Biochemist: What is the target, and where does the binder sit? I have a 94-residue minibinder to start from.

Target sequence: MFKHGDWYYMFYIGFENVDLARIGVARSRDGITNWERFPANPIISPDKDQWDASACYKPFVIYDTKEKKWRLWYNGRNGSFEQIGLAIYNGEDLGFPK

Starting binder: SLLAELESSGGRQAILSIRAVKKGGFIIYKYAMVQVNLDPKATLRRQLRQLRANKAGFERFVREVNDEENEELFAETRREFDAIIAYLERKLAQ

Modelled complex:
Amino acid sequence: MFKHGDWYYMFYIGFENVDLARIGVARSRDGITNWERFPANPIISPDKDQWDASACYKPFVIYDTKEKKWRLWYNGRNGSFEQIGLAIYNGEDLGFPK
Amino acid sequence: SLLAELESSGGRQAILSIRAVKKGGFIIYKYAMVQVNLDPKATLRRQLRQLRANKAGFERFVREVNDEENEELFAETRREFDAIIAYLERKLAQ
Repeated sequence: MFKHGDWYYMFYIGFENVDLARIGVARSRDGITNWERFPANPIISPDKDQWDASACYKPFVIYDTKEKKWRLWYNGRNGSFEQIGLAIYNGEDLGFPK
Repeated sequence: SLLAELESSGGRQAILSIRAVKKGGFIIYKYAMVQVNLDPKATLRRQLRQLRANKAGFERFVREVNDEENEELFAETRREFDAIIAYLERKLAQ
């Protein structure tokens, strides 16, 4: 859970029938109740034929206030091979509806 | 922090590839990272050739995605490629 501005953000792992893990995000004003999910979740999904094709998990996030970017490190897996990935999003509020 | 742990783990991380993923009208840039191995020099030479090829692939990606709103991000990425390549070149010369 990560606090930025007037919001608490939760980056979490979800599963679907054929995929092991994907990464989604939700936010809350108090970090306890009324969690609002990002409409286009999951934000990080396994990509077919890529290094993270089997799963995306273990998110670690910061907001870079100087560069105004979200940086999310995560594990990607393809079969039994794991690799660290970095996802960058250039928007302060992650595009949540205002 | 994870950033400090990655940098203090006895080596540098290098960008292997970058991809754009659209989500709800937004673009997320996914970077595959790899740790650089400095020893032996034969490994170092192979990695340097690979990183130069990866940078060429990145420049092609920038042209193809044509995302003017993220020119600063691409400039930062280019600086990271140049920095790690120069770092490896210095280590190879030692």

Structural biologist: The target is a glycosyl hydrolase family 32 N-terminal domain-containing protein from Candidatus Gallibacteroides avistercoris, possibly just one domain of it. The site combines a largely hydrophobic strand with nearby loops bearing acidic residues. All structures and binding effects here are predicted by computation, not measured in a laboratory.

The binder's second strand pairs with that target strand: binder Y29, Y31 and M33 form backbone hydrogen bonds with target I88, L86 and I84, respectively. Binder K30 makes salt bridges to target D47 and D52. Each variant is built on and compared with the best design so far, the reference.

Biochemist: What does L3->S do in the binder's first helix?

Structural biologist: It is predicted to be strongly deleterious. Binder L3 rests against target W73, and with serine the binder has no reliable placement. A small polar side chain probably makes a poor cover for that aromatic ring.

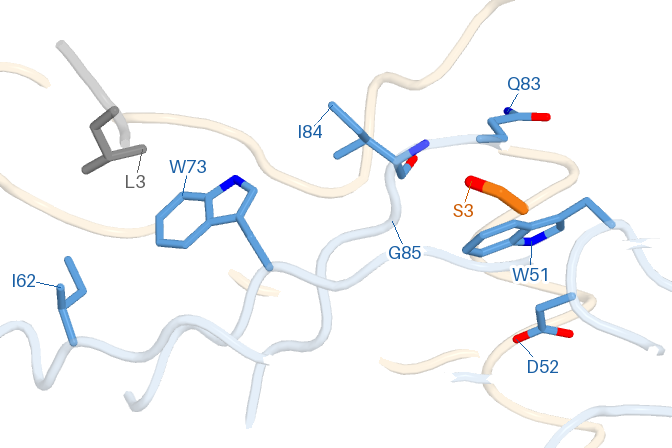
L3->S overlaid on the reference pose near target W51, W73 and I84, with the old side chain gray, the new one orange and target residues blue. Here and below, any dashes link polar atoms that lie close in one sampled model; the text follows the consensus of the predictions, so the two can differ.

Biochemist: And R19->E, in the first strand?

Structural biologist: That comes out far behind in the prediction. Binder R19 forms a salt bridge with target D47 and lies against target Q50. Glutamate would put like charges together, which may explain why no convincing complex emerges.

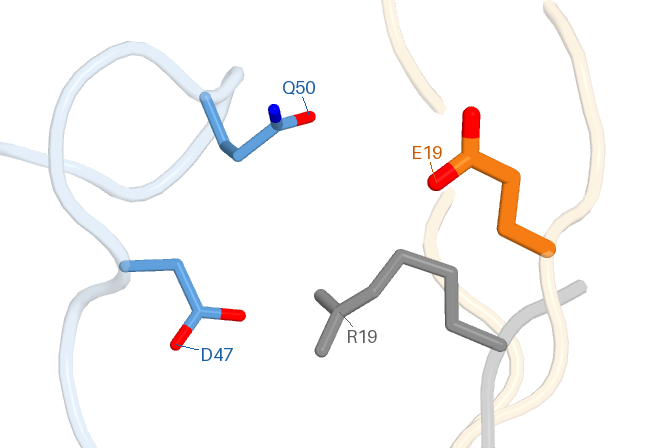
R19->E beside target D47 and Q50.

Biochemist: How does Y31->I + A32->G fare?

Structural biologist: The pair is predicted to be highly deleterious. In the pairing strand, binder Y31 covers target L86 and I88, while binder A32 meets target W51. The variant's position is uncertain. Losing the ring or the methyl group could cost packing, and glycine could loosen the strand, but these effects cannot be separated.

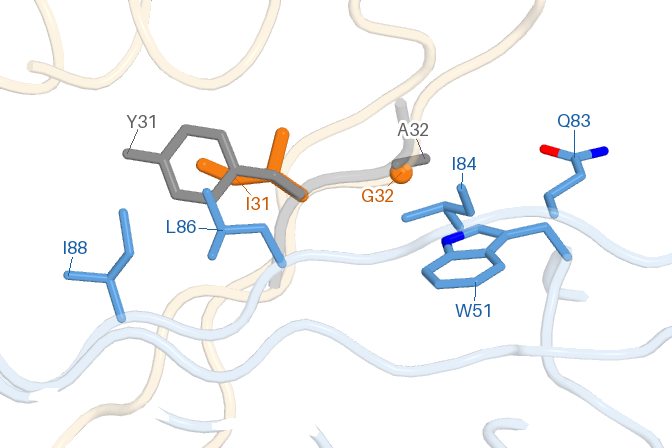
Y31->I + A32->G with target W51, L86 and I88.

Biochemist: What about F26->I + P40->D?

Structural biologist: It comes out behind in the prediction. Binder F26, in the second strand, contacts target Y89 and G95, whereas binder P40 sits in a loop with no lasting target contact. The variant does not dock reliably, and either the smaller side chain or the loss of proline's rigidity might be responsible.

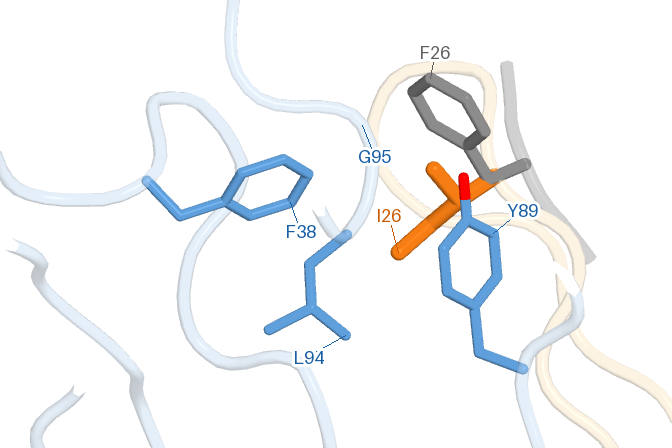
F26->I among target F38, Y89, L94 and G95.

Biochemist: And F26->M + I27->Y?

Structural biologist: The predicted effect is strongly deleterious. A flexible chain replaces the binder ring at target Y89, and a bulky ring replaces binder I27, which only grazes target I88 and Y89. Without a dependable model of the complex, the cause stays open.

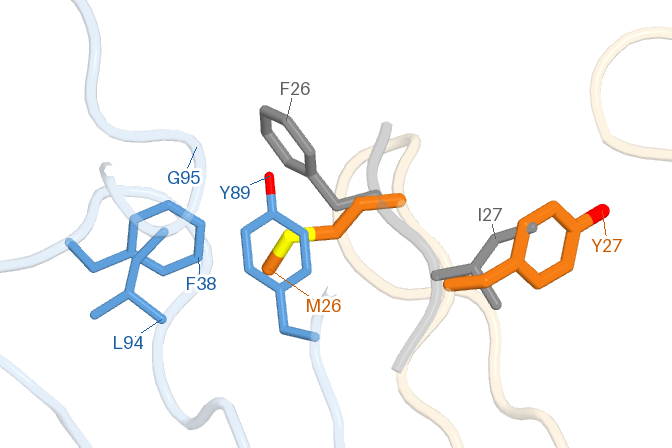
F26->M + I27->Y near target F38, Y89, L94 and G95.

Biochemist: What happens with F26->I + Y31->I?

Structural biologist: This variant falls far behind in the prediction. The pairing strand gives up the rings that meet target Y89, L86 and I88, and no clear binding mode remains. Both variants containing Y31->I do badly, which hints that the tyrosine matters, though neither isolates it.

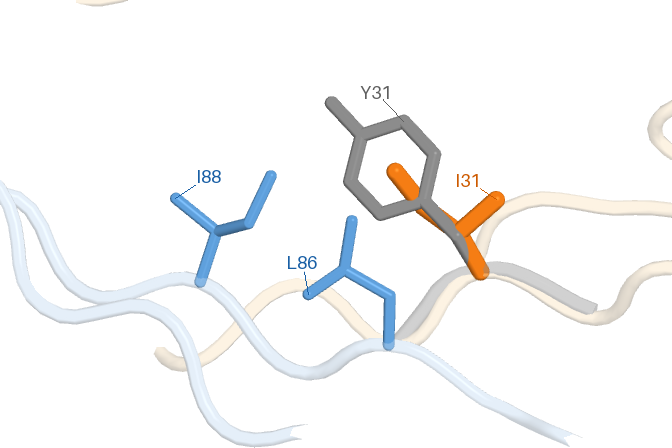
Y31->I next to target L86 and I88.

Biochemist: What does L73->E do in the third helix?

Structural biologist: It is predicted to be severely deleterious. Binder L73 nestles against target K69 and I88. Glutamate could in principle pair with the lysine, yet the binder no longer finds a definite position. A charge beside the target's isoleucine is plausibly too costly.

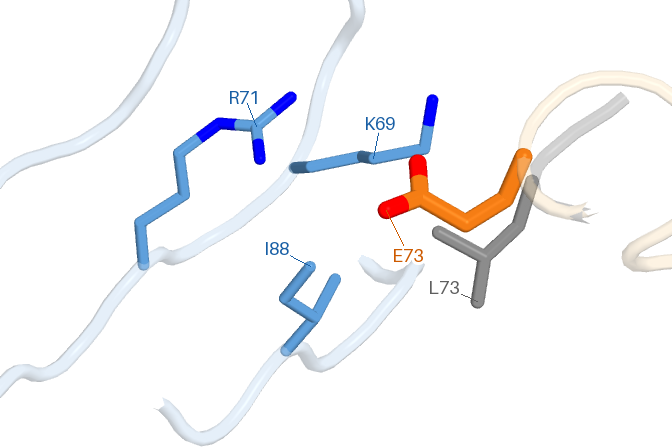
L73->E overlaid on the reference pose, with target K69, R71 and I88.

Biochemist: How about L16->D + Q47->I?

Structural biologist: Together they come out far behind in the prediction. Binder L16, in the first strand, only brushes target Q83, and binder Q47, in the second helix, has no consistent target partner. Such sparse contacts do not explain why the docking becomes uncertain.

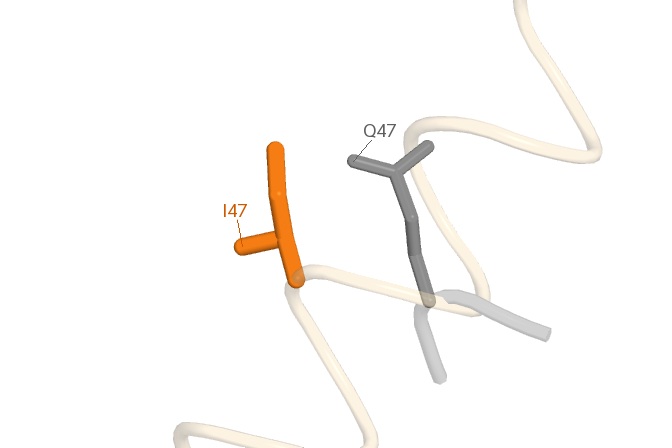
Q47->I overlaid on the reference pose, with no target residue close enough to draw.

Biochemist: And L16->I + R19->M?

Structural biologist: That is also predicted to be strongly deleterious. The mutation near target Q83 is conservative, but methionine cannot reproduce the salt bridge from binder R19 to target D47. The lost charge is a reasonable suspect, although the mutations come together and the resulting complex is poorly defined.

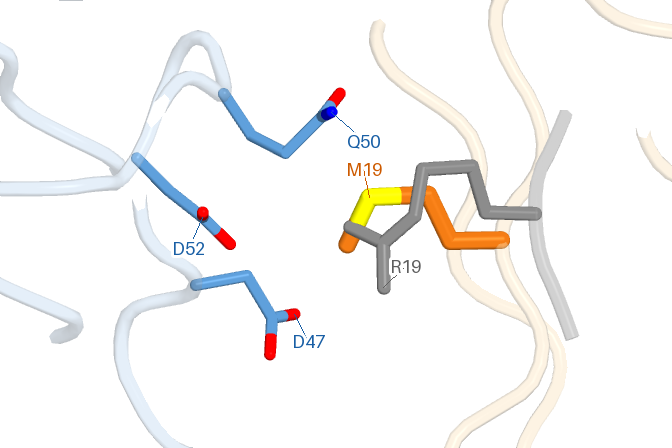
R19->M with target D47, Q50 and D52.

Biochemist: What does F26->I + Y29->V give?

Structural biologist: It is predicted to be beneficial and becomes the reference. Binder I26 keeps target Y89 and trades target G95 for F38 and L94, while binder V29 preserves the backbone bond to target I88. Binder I28 gains contact with target I44, and binder L73 with target N90. In exchange, binder Y31 stops packing against target L86, and hydrogen bonds from binder M33 to target Q83 and binder N70 to target N90 disappear.

Isoleucine may suit that hydrophobic patch, and both new residues are beta-branched, which favors strands. Still, F26->I also appears in losing variants, so the credit belongs to the pair.

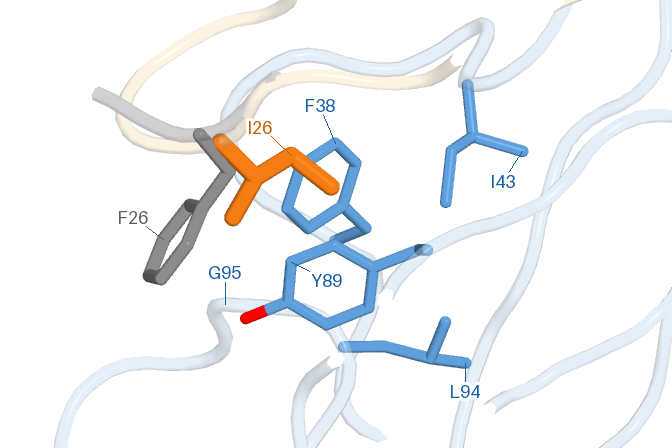
F26->I among target F38, I43, Y89 and L94.

Biochemist: From there, what about V29->T + M33->L?

Structural biologist: The prediction puts it far behind. Binder V29 and M33 make backbone bonds to target I88 and I84. The new residues could make them too, yet the variant cannot be placed with confidence. Threonine's polarity or leucine's branching may disturb the packing around the paired strands.

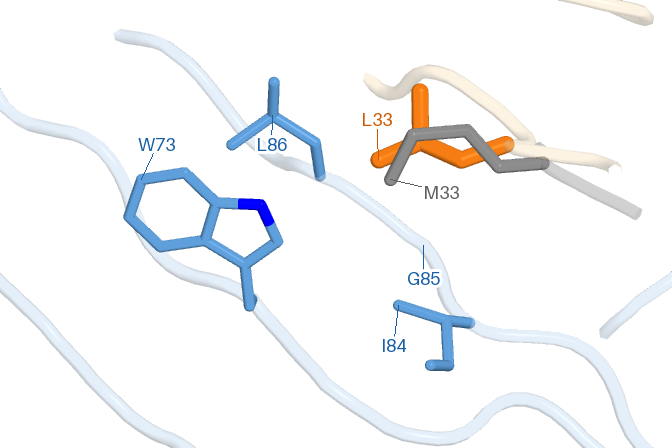
M33->L near target W73, I84, G85 and L86.

Biochemist: What does L16->D do alone?

Structural biologist: On this reference it is predicted to be deleterious. Like the leucine, binder D16 merely skims target Q83. It brings a charge and a weaker preference for strands, apparently with no new interaction to compensate.

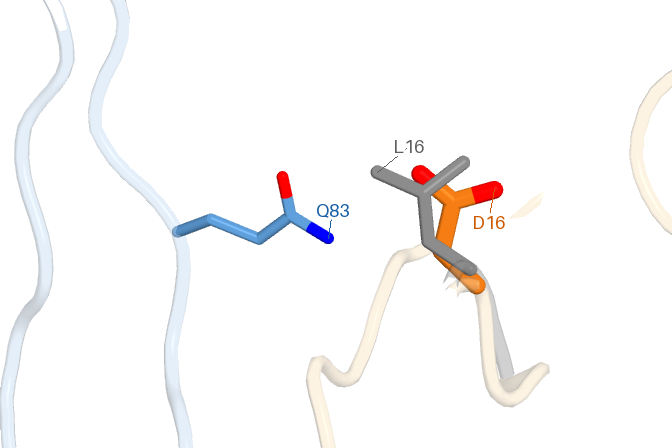
L16->D beside target Q83.

Biochemist: And E5->L + Q47->I?

Structural biologist: This pair comes out ahead in the prediction, and both mutations are carried forward. The positions lie in the binder's first and second helices, and neither holds a stable target contact before or after, so contacts do not explain the gain. An effect on the binder's own fold is possible.

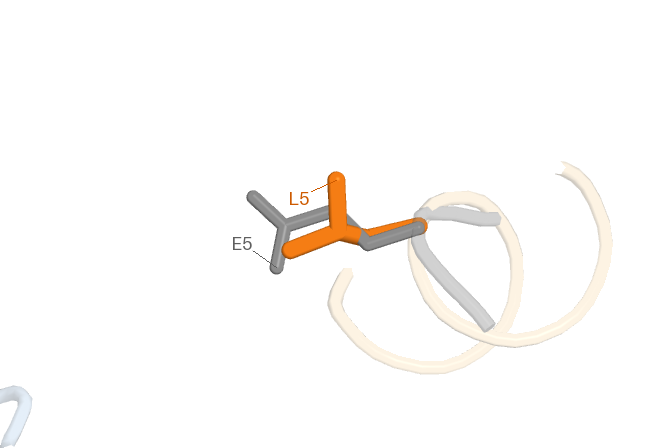
E5->L, with no target residue near enough to show.

Biochemist: How does G24->I + A32->F compare?

Structural biologist: It is predicted to be highly deleterious. Binder G24 lies in a loop just touching target A40, and binder A32 fits against target W51. With both enlarged, there is no settled pose. Isoleucine might strain the loop, or phenylalanine might crowd the tryptophan.

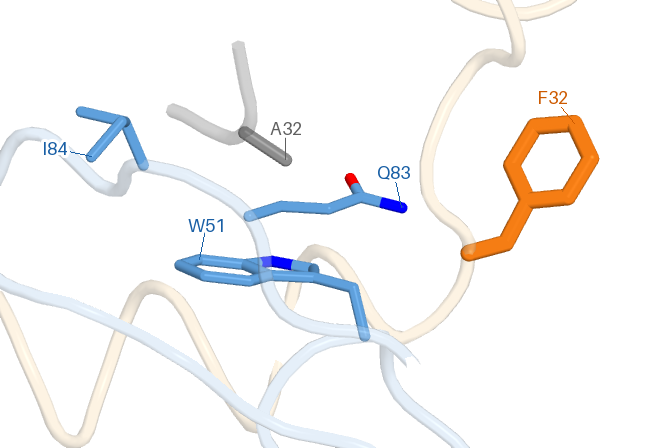
A32->F overlaid on the reference pose, with target W51, Q83 and I84.

Biochemist: What about I26->L + Y31->N?

Structural biologist: That lands far behind in the prediction. Binder L26 reaches the same target residues as isoleucine: F38, Y89 and L94. Binder N31 retains the backbone bond to target L86 but loses the packing on target I88. This points toward the short, polar asparagine, without clearing the leucine.

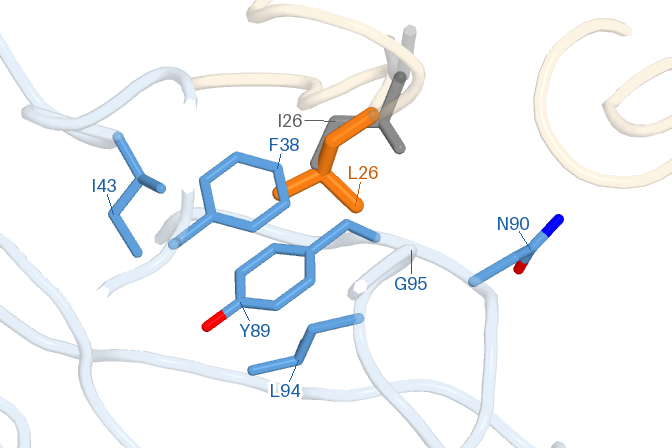
I26->L among target F38, I43, Y89 and L94.

Biochemist: And V29->F + M33->Y?

Structural biologist: A strongly deleterious effect is predicted. Binder F29 keeps its backbone bond to target I88, but binder Y33 loses the one to target I84, making only glancing contact there and at target Q83. Binder I28 also loses target A87. The added bulk may keep the strands from lying close.

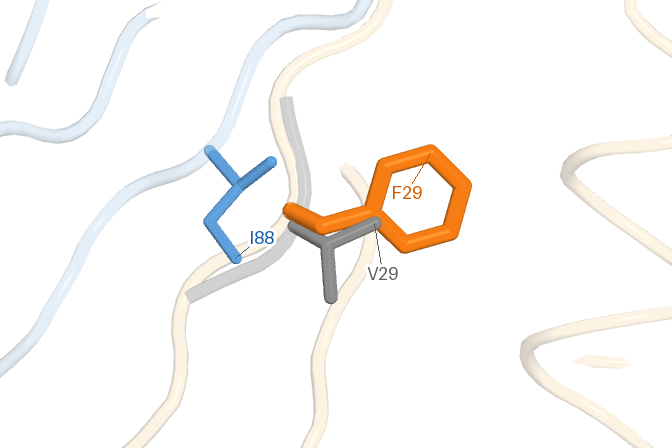
V29->F beside target I88.

Biochemist: What does L16->D do on the current reference?

Structural biologist: Here it is predicted to be beneficial, and it is kept. Where leucine hardly reaches target Q83, binder D16 now forms a hydrogen bond, a natural pairing of carboxylate and amide. Binder M33 regains its backbone bond to target Q83 and packs against target W73, although binder V34 loses contact with target Q83.

The same mutation comes out behind before E5->L + Q47->I is present. Those helix mutations may subtly shift the binder so that the bond can form, but that is an inference.

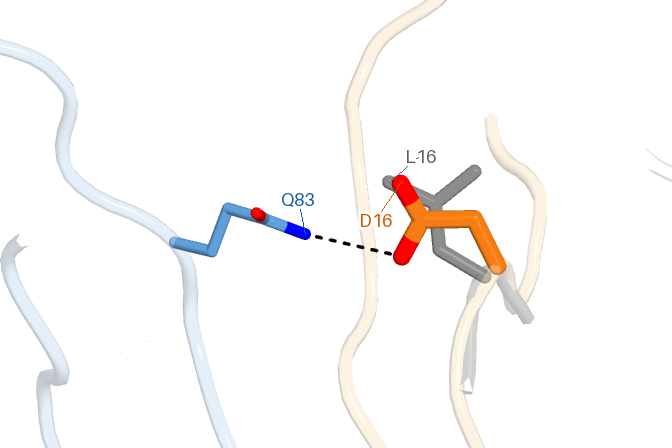
L16->D with target Q83.

Biochemist: How does Y31->M fare?

Structural biologist: It comes out far behind in the prediction. Binder M31 holds the backbone bond to target L86 but no longer covers target I88, and binder M33 shifts its packing from target W73 to I84. This single mutation isolates the tyrosine, and suggests that its broad ring supplies packing that a flexible chain cannot.

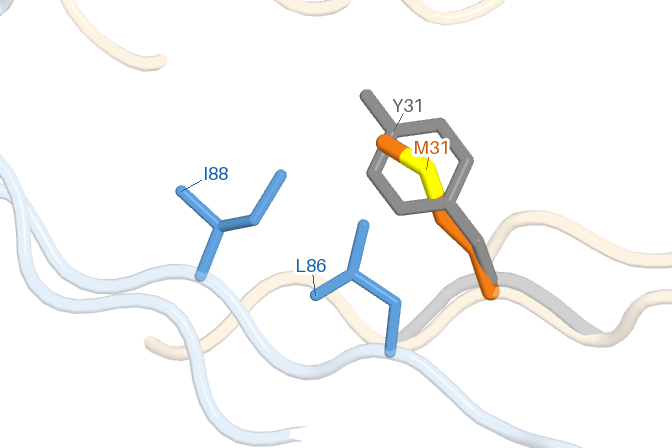
Y31->M next to target L86 and I88.

Biochemist: And V29->E?

Structural biologist: It is predicted to be strongly deleterious. Binder V29 pairs with the backbone of target I88, and the glutamate variant has no trustworthy pose. A charged residue less suited to strands probably fits badly beside this hydrophobic stretch.

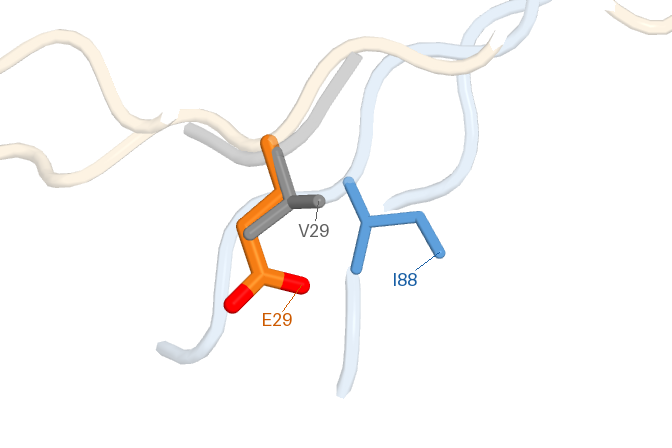
V29->E beside target I88.

Biochemist: Which design is best overall?

Structural biologist: The one carrying E5->L + L16->D + F26->I + Y29->V + Q47->I. It comes out far ahead of the start in the prediction, with a confidently modelled interface.

Final binder: SLLALLESSGGRQAIDSIRAVKKGGIIIVKYAMVQVNLDPKATLRRILRQLRANKAGFERFVREVNDEENEELFAETRREFDAIIAYLERKLAQ

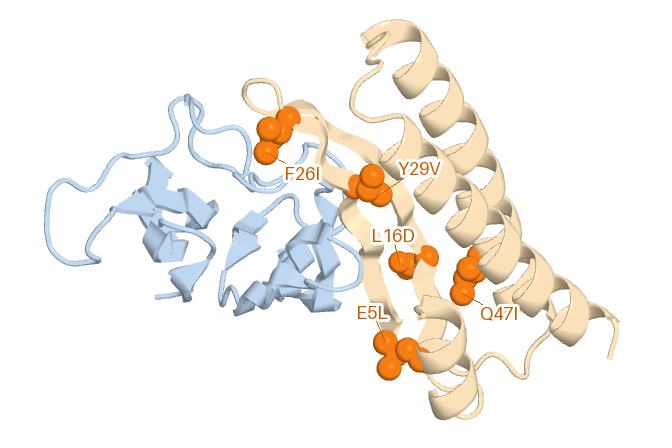
The whole final complex, with the target pale blue, the binder pale orange and side chains that differ from the start as orange spheres.

Biochemist: So what does this target want from a binder?

Structural biologist: The predictions favor a paired strand, with binder V29, Y31 and M33 bonded to the backbone of target I88, L86 and I84. Around it they favor fitted hydrophobic side chains: binder I26 against target F38, I43, Y89 and L94, and binder I28 against target I43, I44 and A87. Binder Y31 lays a ring on target I88, small binder A32 accommodates target W51, and flexible binder M33 reaches target W73. Leucine is preferred to the polar replacements tried at binder positions 3 and 73.

Polar contacts surround that core. Binder K30 pairs with target D47 and D52, binder K23 bonds to target P42 and S45, and binder E76 meets target K69 and N90. Binder R19 is worth keeping, though in the final model it only rests against target Q50. Binder D16 is favored only in the setting where it bonds to target Q83.

The predictions argue against acidic residues at binder positions 19, 29 and 73, and against removing the ring at binder position 31. Extra bulk at binder positions 24, 29, 32 and 33 also looks unfavorable, though that evidence comes only from paired mutations.